The target is Immunity protein 53 from Chitinophaga.

Target sequence: MDIAFDEQSLAVKYDEDIDDTLAWEDVIRISGYKVYAYPGELTFLAFETSDGEILEVSDEMSGWLELVGGLHNIFKLSSNWEEELADCEPGGEDITLFTK

Starting minibinder sequence: NLKKIIYKLAYAFQYAGGGYRNITKDKKIKKEVEKHEPELEEFRKTFKPGDIKENVKKLEKILKKQ

In silico complex, binder last:
Amino acid sequence: MDIAFDEQSLAVKYDEDIDDTLAWEDVIRISGYKVYAYPGELTFLAFETSDGEILEVSDEMSGWLELVGGLHNIFKLSSNWEEELADCEPGGEDITLFTK
Amino acid sequence: NLKKIIYKLAYAFQYAGGGYRNITKDKKIKKEVEKHEPELEEFRKTFKPGDIKENVKKLEKILKKQ
Repeated sequence: MDIAFDEQSLAVKYDEDIDDTLAWEDVIRISGYKVYAYPGELTFLAFETSDGEILEVSDEMSGWLELVGGLHNIFKLSSNWEEELADCEPGGEDITLFTK
Repeated sequence: NLKKIIYKLAYAFQYAGGGYRNITKDKKIKKEVEKHEPELEEFRKTFKPGDIKENVKKLEKILKKQ
């Protein structure tokens, strides 16, 4: 599973012919959360669009670090959003990182 | 789009095992999980991590059954 993005869009490729895409301009909410995943945990970002679609990505996916490092160029996020996400408890409530 | 749901579930099992129910906020996926919960729980007990293509085939059979 691979993350790709540019200034206009986010894409997740699940397999050769199976992908999911969204336009950044359609995003109305970004949330973050963690789940238990032996032997540790997974961190997720969820991008919700105005038509109710949700695209979820996790830190096991190729391209995660690039996406996390580049989000500030696309959205105005709080200066400590990465720390807030890192402090989430696995299985706990999600946090809201952006709303339009 | 059942095929995206199948792939998302296959990766959820791969990475979260018993936590697959909580790995997504997508309501469409949650509905499919609820509809097929007994079969998905049985799959969880027997699945083999690392074989995504095979797990996708098994999940496809489960989710295509009513």

Nothing here comes from a binding experiment: every structure and every outcome is a prediction.

## Design 1: D26N

Asp26 sits in a binder loop, where it only grazes the target's Ile54 and Glu56. D26N removes its charge while keeping roughly its shape.

The variant's predicted affinity seems about the same as that of the starting design, which remains the incumbent, the best design so far. The variant cannot be placed reliably on the target, so its contacts offer no explanation.

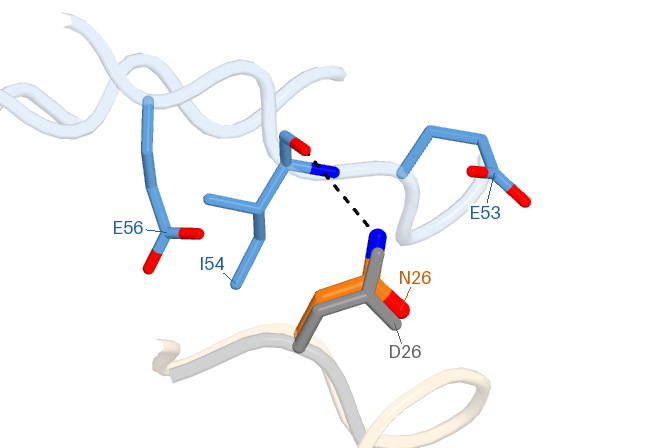
D26N beside target Glu53, Ile54 and Glu56, with the old side chain in gray, the new one in orange and target residues in blue. In every panel, a dashed line is a polar contact in that particular model; some don't hold up in repeat predictions, and the text doesn't count them.

## Design 2: K25E

In the same loop, Lys25 rests against the target's Tyr33 and Asp94 and makes a backbone hydrogen bond to its Glu56. K25E reverses the charge.

Predicted affinity goes sharply up, and this design becomes the incumbent. The binder shifts, leaving Glu25 just brushing target Gly52 and Ile54. Binder Tyr20 takes over from Ile23 in making a backbone hydrogen bond to target Tyr33. In the first helix, Lys8 gains a hydrogen bond to the backbone of target Ile54 and Tyr11 reaches target Tyr14, though some other contacts go. Glutamate probably avoids the acidic site that lysine occupied, letting the loop settle into a better alignment.

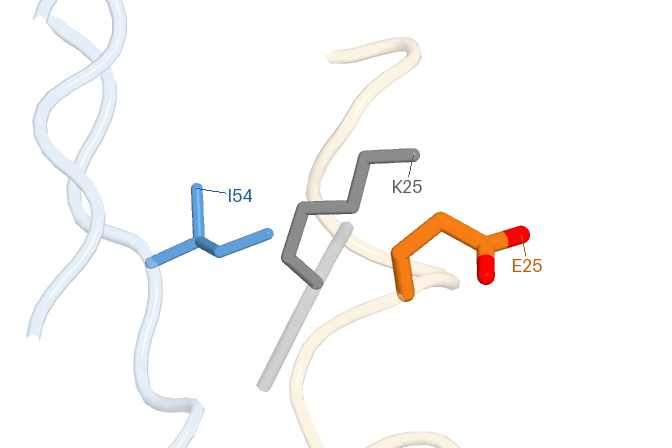
K25E near target Ile54, with the old binder overlaid on the new pose.

## Design 3: G19S

The binder's loop residue Gly19 lightly touches target Tyr33, Val35 and Phe44. G19S gives it a small polar side chain.

Carrying G19S, the binder is predicted to bind far less well than the incumbent, and the change is dropped. No dependable pose emerges. The loop may need a backbone bend that glycine adopts easily, or there may be no room for a side chain.

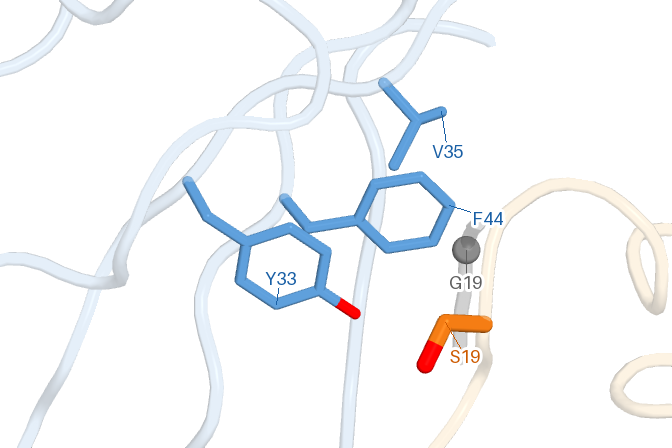
G19S overlaid on the earlier pose, near target Tyr33, Val35 and Phe44.

## Design 4: K4M and K53R

Lys4, in the binder's first helix, lies against target Asp20 and forms a salt bridge with it. Lys53, in the third helix, pairs with target Asp15. K4M removes a positive charge, while K53R keeps one in a different shape.

Together, the changes yield a much looser predicted binder, with no trustworthy pose, so the incumbent stays. Methionine's inability to form a salt bridge is a plausible cause, but the arginine could also contribute.

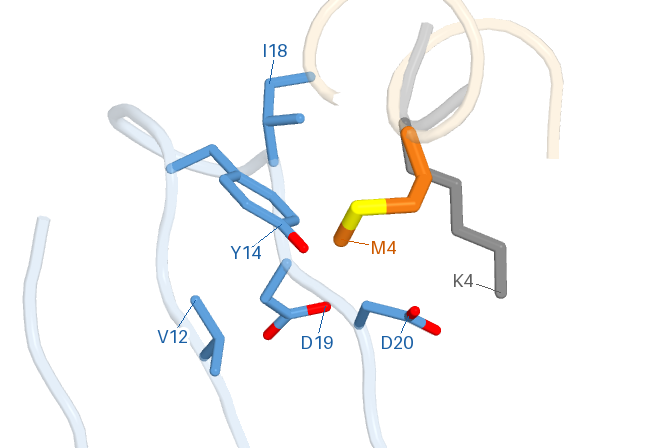
K4M overlaid on the earlier pose, near target Tyr14, Ile18, Asp19 and Asp20.

## Design 5: I23F

The binder's Ile23 now makes a backbone hydrogen bond to target Glu56. I23F replaces this loop residue's branched side chain with an aromatic ring.

Computed affinity following I23F turns out far lower, and isoleucine is kept. The variant's placement is uncertain. Even a residue that binds through its backbone can help shape a loop, and the larger ring may disturb that shape.

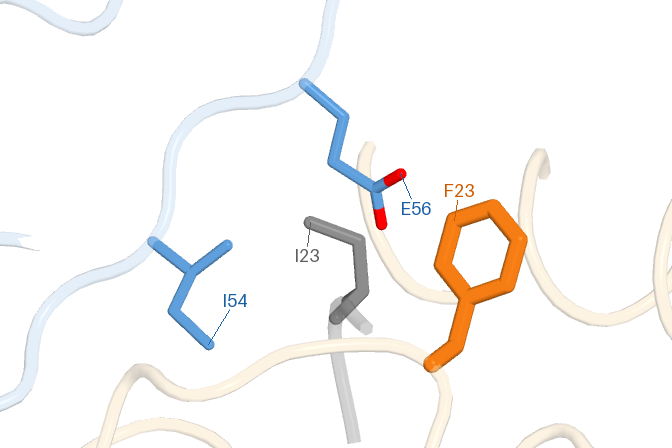
I23F overlaid on the earlier pose, beside target Ile54 and Glu56.

## Design 6: E25L

Binder Glu25 has only glancing contact with target Gly52 and Ile54. E25L puts an uncharged, hydrophobic side chain at this loop position.

Judged against the incumbent, the variant's modelled hold is far looser, so glutamate stays. The pose shifts, and Leu25 takes up the contacts that lysine once had with target Tyr33, Asp94 and Glu56. Binder Lys8 leaves target Tyr14, Asp20 and Ile54 for Glu56. This supports the idea that Glu25 helps by discouraging a poorer arrangement that both lysine and leucine allow.

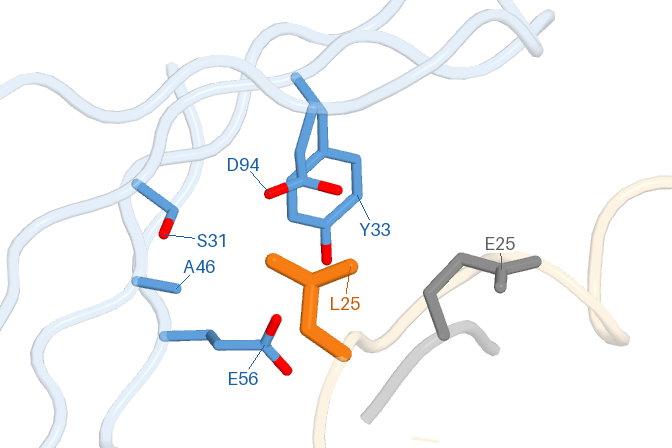
E25L near target Tyr33, Glu56 and Asp94, with the old binder overlaid on the new pose.

## Design 7: K8Y and Y20A

From the first helix, Lys8 lies along target Tyr14, pairs with target Asp20 and hydrogen-bonds to the backbone of target Ile54. From the loop, Tyr20 covers target Phe44 and Glu56 and makes a backbone hydrogen bond to target Tyr33. K8Y adds a ring, and Y20A removes one.

The variant's predicted affinity appears far below the incumbent's, and neither change is kept. Without a reliable pose, the lost charge and the lost aromatic surface are both reasonable suspects.

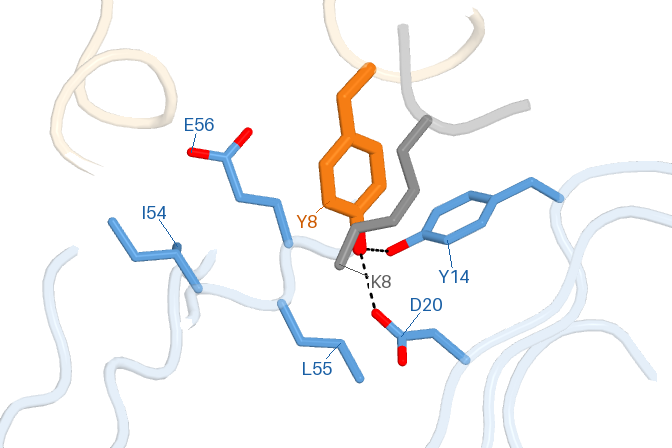
K8Y with target Tyr14, Asp20, Ile54, Leu55 and Glu56.

## Design 8: K3I and N22W

Binder Lys3, in the first helix, leans on target Ile18. Loop residue Asn22 nestles against the target's Ala46, Ile54 and Glu56, with a backbone hydrogen bond to that glutamate and a hydrogen bond to target Asp94. K3I and N22W make both positions more hydrophobic.

Predicted affinity goes steeply down, leaving the incumbent in place. No convincing pose is found. Tryptophan may be too bulky for this partly polar site, although its effect cannot be separated from that of K3I.

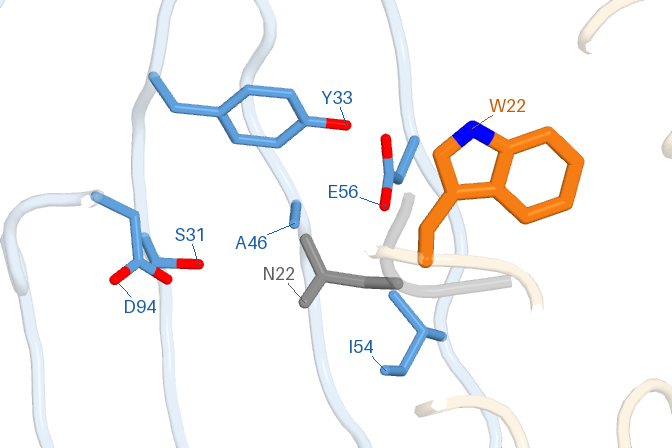
N22W with target Tyr33, Ala46, Ile54, Glu56 and Asp94.

## Design 9: Y11Q and G19A

Tyr11, in the binder's first helix, contacts target Met1 and Tyr14, while the loop's Gly19 skims target Tyr33, Val35 and Phe44. Y11Q trades a ring for an amide, and G19A adds a methyl group.

With both changes, the binder is heavily impaired in predicted binding, and both are discarded. The pose is unresolved. The earlier serine result casts suspicion on alanine at position 19, but losing the tyrosine's packing could matter too.

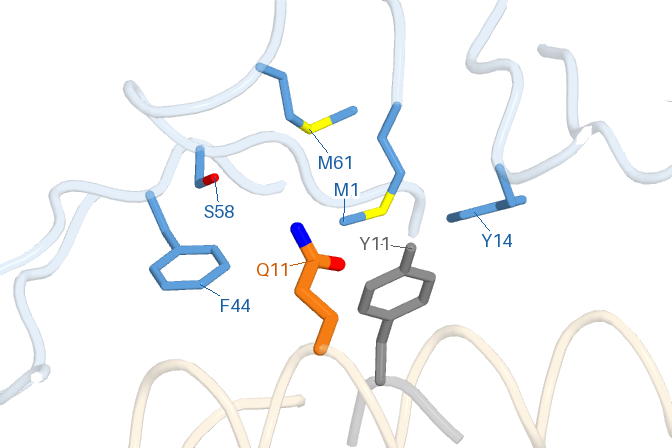
Y11Q with target Met1, Tyr14, Phe44, Ser58 and Met61.

## Design 10: N22H and E37K

N22H replaces the loop asparagine that touches target Ala46, Ile54, Glu56 and Asp94. E37K reverses a charge in the binder's second helix, at a position with no lasting target contact.

Applied together, they yield a tighter predicted binder, which becomes the incumbent. His22 keeps the hydrogen bonds to target Glu56 and Asp94 and still lies against Ile54 and Glu56, though no longer Ala46. Lys37 makes no steady contact either. Histidine seems to suit the site as a compact, polar ring, and lysine may complement the target's overall negative charge. The contacts do not reveal which change brings the gain.

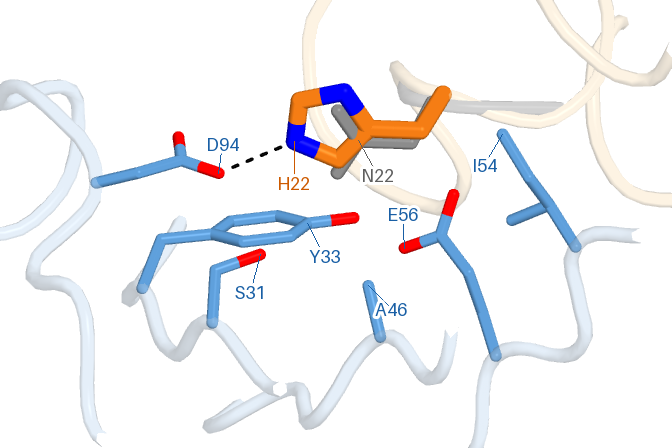
N22H with target Tyr33, Ala46, Ile54, Glu56 and Asp94.

## Design 11: K4E and Y20A

K4E reverses the charge of the first-helix lysine that pairs with target Asp20. Y20A strips from the binder's loop the ring that rests on target Phe44 and Glu56.

Affinity after these changes is computed to be far lower, so the incumbent stands. Glu4 still touches target Asp20, now putting like charges together. Ala20 retains the backbone hydrogen bond to target Tyr33 but loses the packing. Both repulsion and lost surface could contribute.

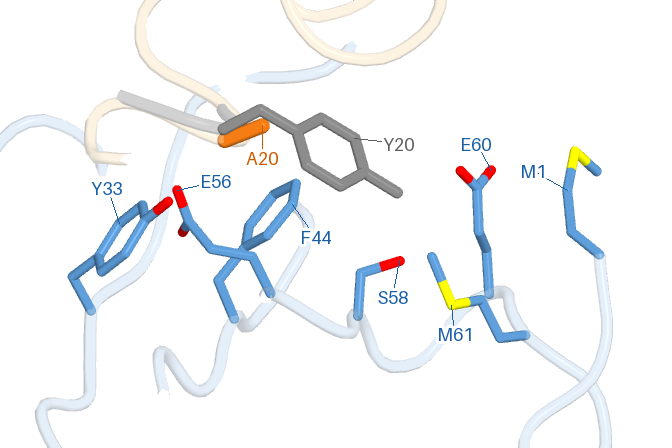
Y20A with target Met1, Tyr33, Phe44 and Glu56.

## Design 12: R21L

The binder's loop residue Arg21 makes backbone hydrogen bonds to target Tyr33 and Glu56. It also lies against that tyrosine, hydrogen-bonds to the backbone of target Gly92 and forms a salt bridge with target Asp94. R21L substitutes a shorter, nonpolar side chain.

Next to the incumbent, this variant has a much weaker predicted grip and is set aside. Leu21 has no stable contact, and its binder neighbors suffer too: Tyr20 loses its backbone hydrogen bond, and His22 its packing on target Ile54 and Glu56. Arginine's reach and charge probably anchor this whole stretch.

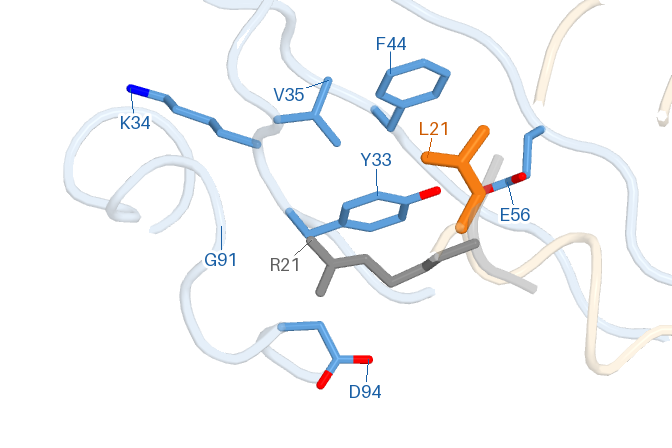
R21L with target Tyr33, Glu56, Gly91 and Asp94.

## Design 13: Y15W and I23K

Binder Tyr15, in the first helix, touches target Leu42 and hydrogen-bonds to target Glu60. The loop's Ile23 has its backbone hydrogen bond to target Glu56. Y15W enlarges the ring, and I23K adds a positive charge.

Predicted affinity looks far lower than the incumbent's, and neither change carries forward. In a shifted pose, Trp15 spreads over target Met1, Leu42, Phe44 and Met61, and Lys23 meets target Tyr33. Binder Tyr20, however, loses its hold on target Tyr33, Phe44 and Glu56. The new hydrophobic contacts apparently cannot make up for the displaced loop, whichever change displaces it.

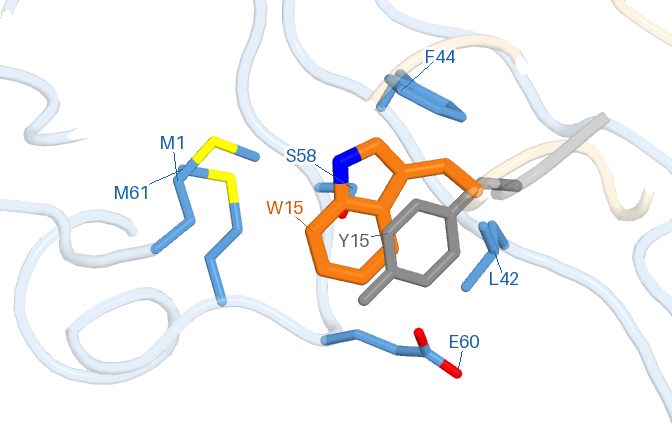
Y15W near target Met1, Leu42, Phe44 and Met61, with the old binder overlaid on the new pose.

## Design 14: Y7R and Y11F

In the binder's first helix, Tyr7 lies across target Tyr14, Asp15 and Ile18, hydrogen-bonding to the aspartate, and Tyr11 touches target Met1 and Tyr14. Y7R swaps a ring for a charged chain, while Y11F removes a hydroxyl.

Modelled affinity falls a long way, so both tyrosines stay. Arg7 still touches target Ile18, and it finds a salt bridge with target Asp19 and a hydrogen bond to the backbone of target Asp17. But target Asp15 loses both its hydrogen bond from position 7 and its salt bridge with binder Lys53, and Phe11 keeps only target Tyr14. The new polar contacts are probably worth less than those the pair gives up.

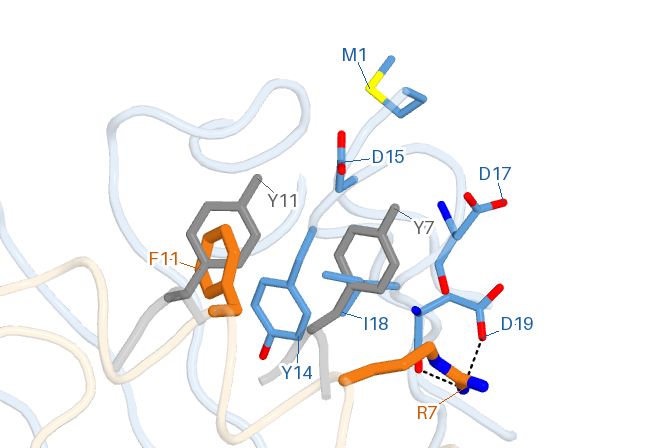
Y7R and Y11F with target Met1, Tyr14, Asp15, Asp17, Ile18 and Asp19.

## Design 15: G19N

G19N places an amide side chain on the loop glycine that sits at the edge of target Tyr33, Val35 and Phe44.

Carrying G19N, the binder is expected to bind far more weakly than the incumbent, and glycine is retained. Asn19 makes no persistent contact, and neighboring Tyr20 comes away from target Tyr33, Phe44 and Glu56. Asparagine tolerates many glycine-like backbone angles, so the result hints that lack of space may matter as well as flexibility.

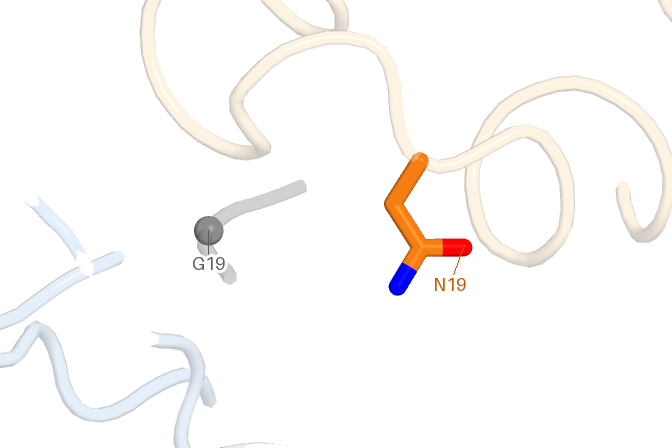
G19N with the old binder overlaid on the new pose and no target residue near enough to draw.

## Design 16: G19S and K27D

Binder Lys27, in the second helix, sits against target Gly52, and their backbones share a hydrogen bond. K27D reverses its charge, while G19S again alters the loop glycine near target Tyr33, Val35 and Phe44.

The pair yields a far looser binder in the prediction, with no reliable pose, and is dropped. G19S alone had a similar effect in an earlier design, so this says little about aspartate at position 27.

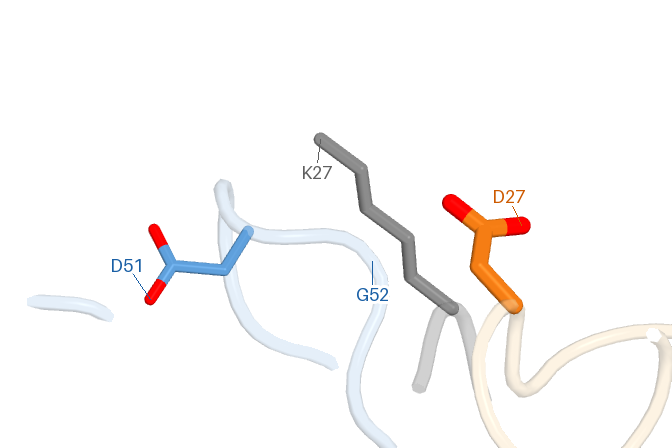
K27D beside target Asp51 and Gly52.

## Design 17: Y20F and D26E

Y20F removes the hydroxyl from the loop tyrosine lying on target Phe44 and Glu56. D26E lengthens the loop aspartate, which now rests against target Glu53 and Ile54 and hydrogen-bonds to the latter's backbone.

Predicted affinity comes out lower, and the incumbent remains. Phe20 preserves the tyrosine's contacts and adds target Met1. Glu26 keeps its packing but loses the hydrogen bond and brings its negative charge near target Asp20. That makes D26E the likelier cause, though neither change is tested alone.

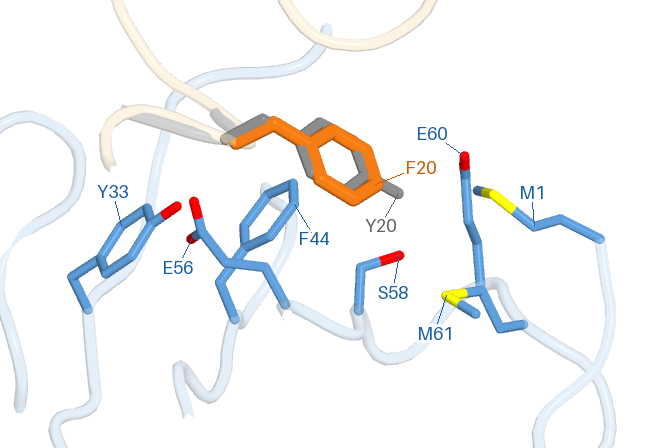
Y20F with target Met1, Tyr33, Phe44 and Glu56.

## Design 18: G18K and K28F

The binder's loop residue Gly18 just reaches target Tyr33 and Val35. Lys28, in the second helix, paired with target Glu53 in the starting design but has no steady partner in the incumbent. G18K adds a long, positive side chain, and K28F introduces a ring.

Judged against the incumbent, the variant's predicted hold is firmer, and both changes are kept. Lys18 touches the target as lightly as glycine did, while Phe28 settles against target Glu53. Binder Lys4 gains a salt bridge to that same glutamate, and His22 now packs against target Asp94. These additions may explain the gain, but it cannot be assigned to either change alone.

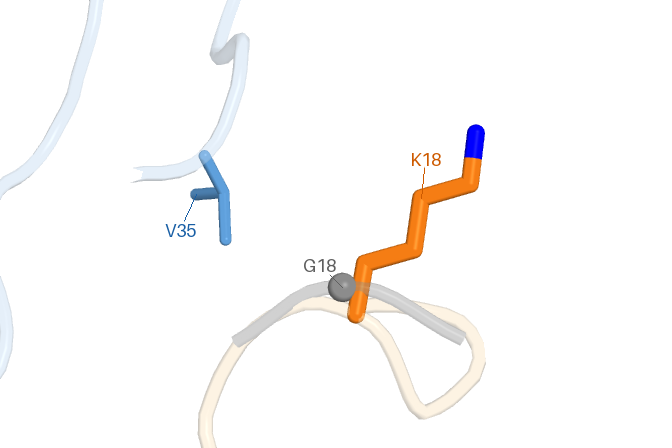
G18K beside target Val35.

## The resulting binder

Design 18 is the best overall. It carries G18K, N22H, K25E, K28F and E37K, has a confidently modelled interface, and is predicted to bind far better than the starting design.

Final sequence: NLKKIIYKLAYAFQYAGKGYRHITEDKFIKKEVEKHKPELEEFRKTFKPGDIKENVKKLEKILKKQ

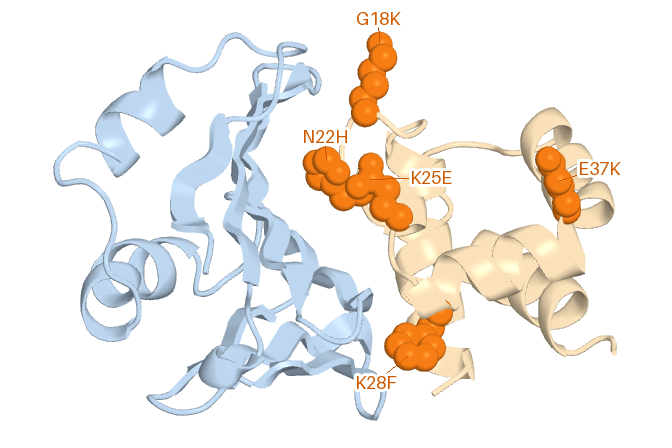
The whole final complex, with the target in pale blue, the binder in pale orange and side chains that differ from the start as orange spheres.

## What this target wants

The predictions favor a binder loop whose backbone, from positions 20 to 23, hydrogen-bonds to the target's strand residues Tyr33 and Glu56. The preferred loop has an aromatic ring at 20 over target Phe44, arginine at 21 reaching target Asp94, a compact hydrogen-bonding residue such as histidine at 22, and isoleucine at 23. Further along, the short Asp26 and the backbone of Lys27 engage the target's backbone at Ile54 and Gly52, and a ring at 28 fits against target Glu53.

On the helices, the predictions favor tyrosines at binder positions 7, 11 and 15, which between them cover target Met1, Tyr14, Ile18 and Leu42 and hydrogen-bond to its Asp15 and Glu60. Lysines at 4, 8 and 53 supply positive charge for the target's Asp20, Glu53 and Asp15. Much of this evidence comes from paired changes, so the individual preferences are less certain.

Some positions matter despite hardly touching the target. Predicted binding is best with glycine at 19 and glutamate at 25, probably because they keep the loop properly aligned. The predictions argue against adding a side chain at 19, using lysine or leucine at 25, putting tryptophan at 22 or phenylalanine at 23, bringing negative charge near target Asp20, or gaining contacts elsewhere at the cost of displacing the loop.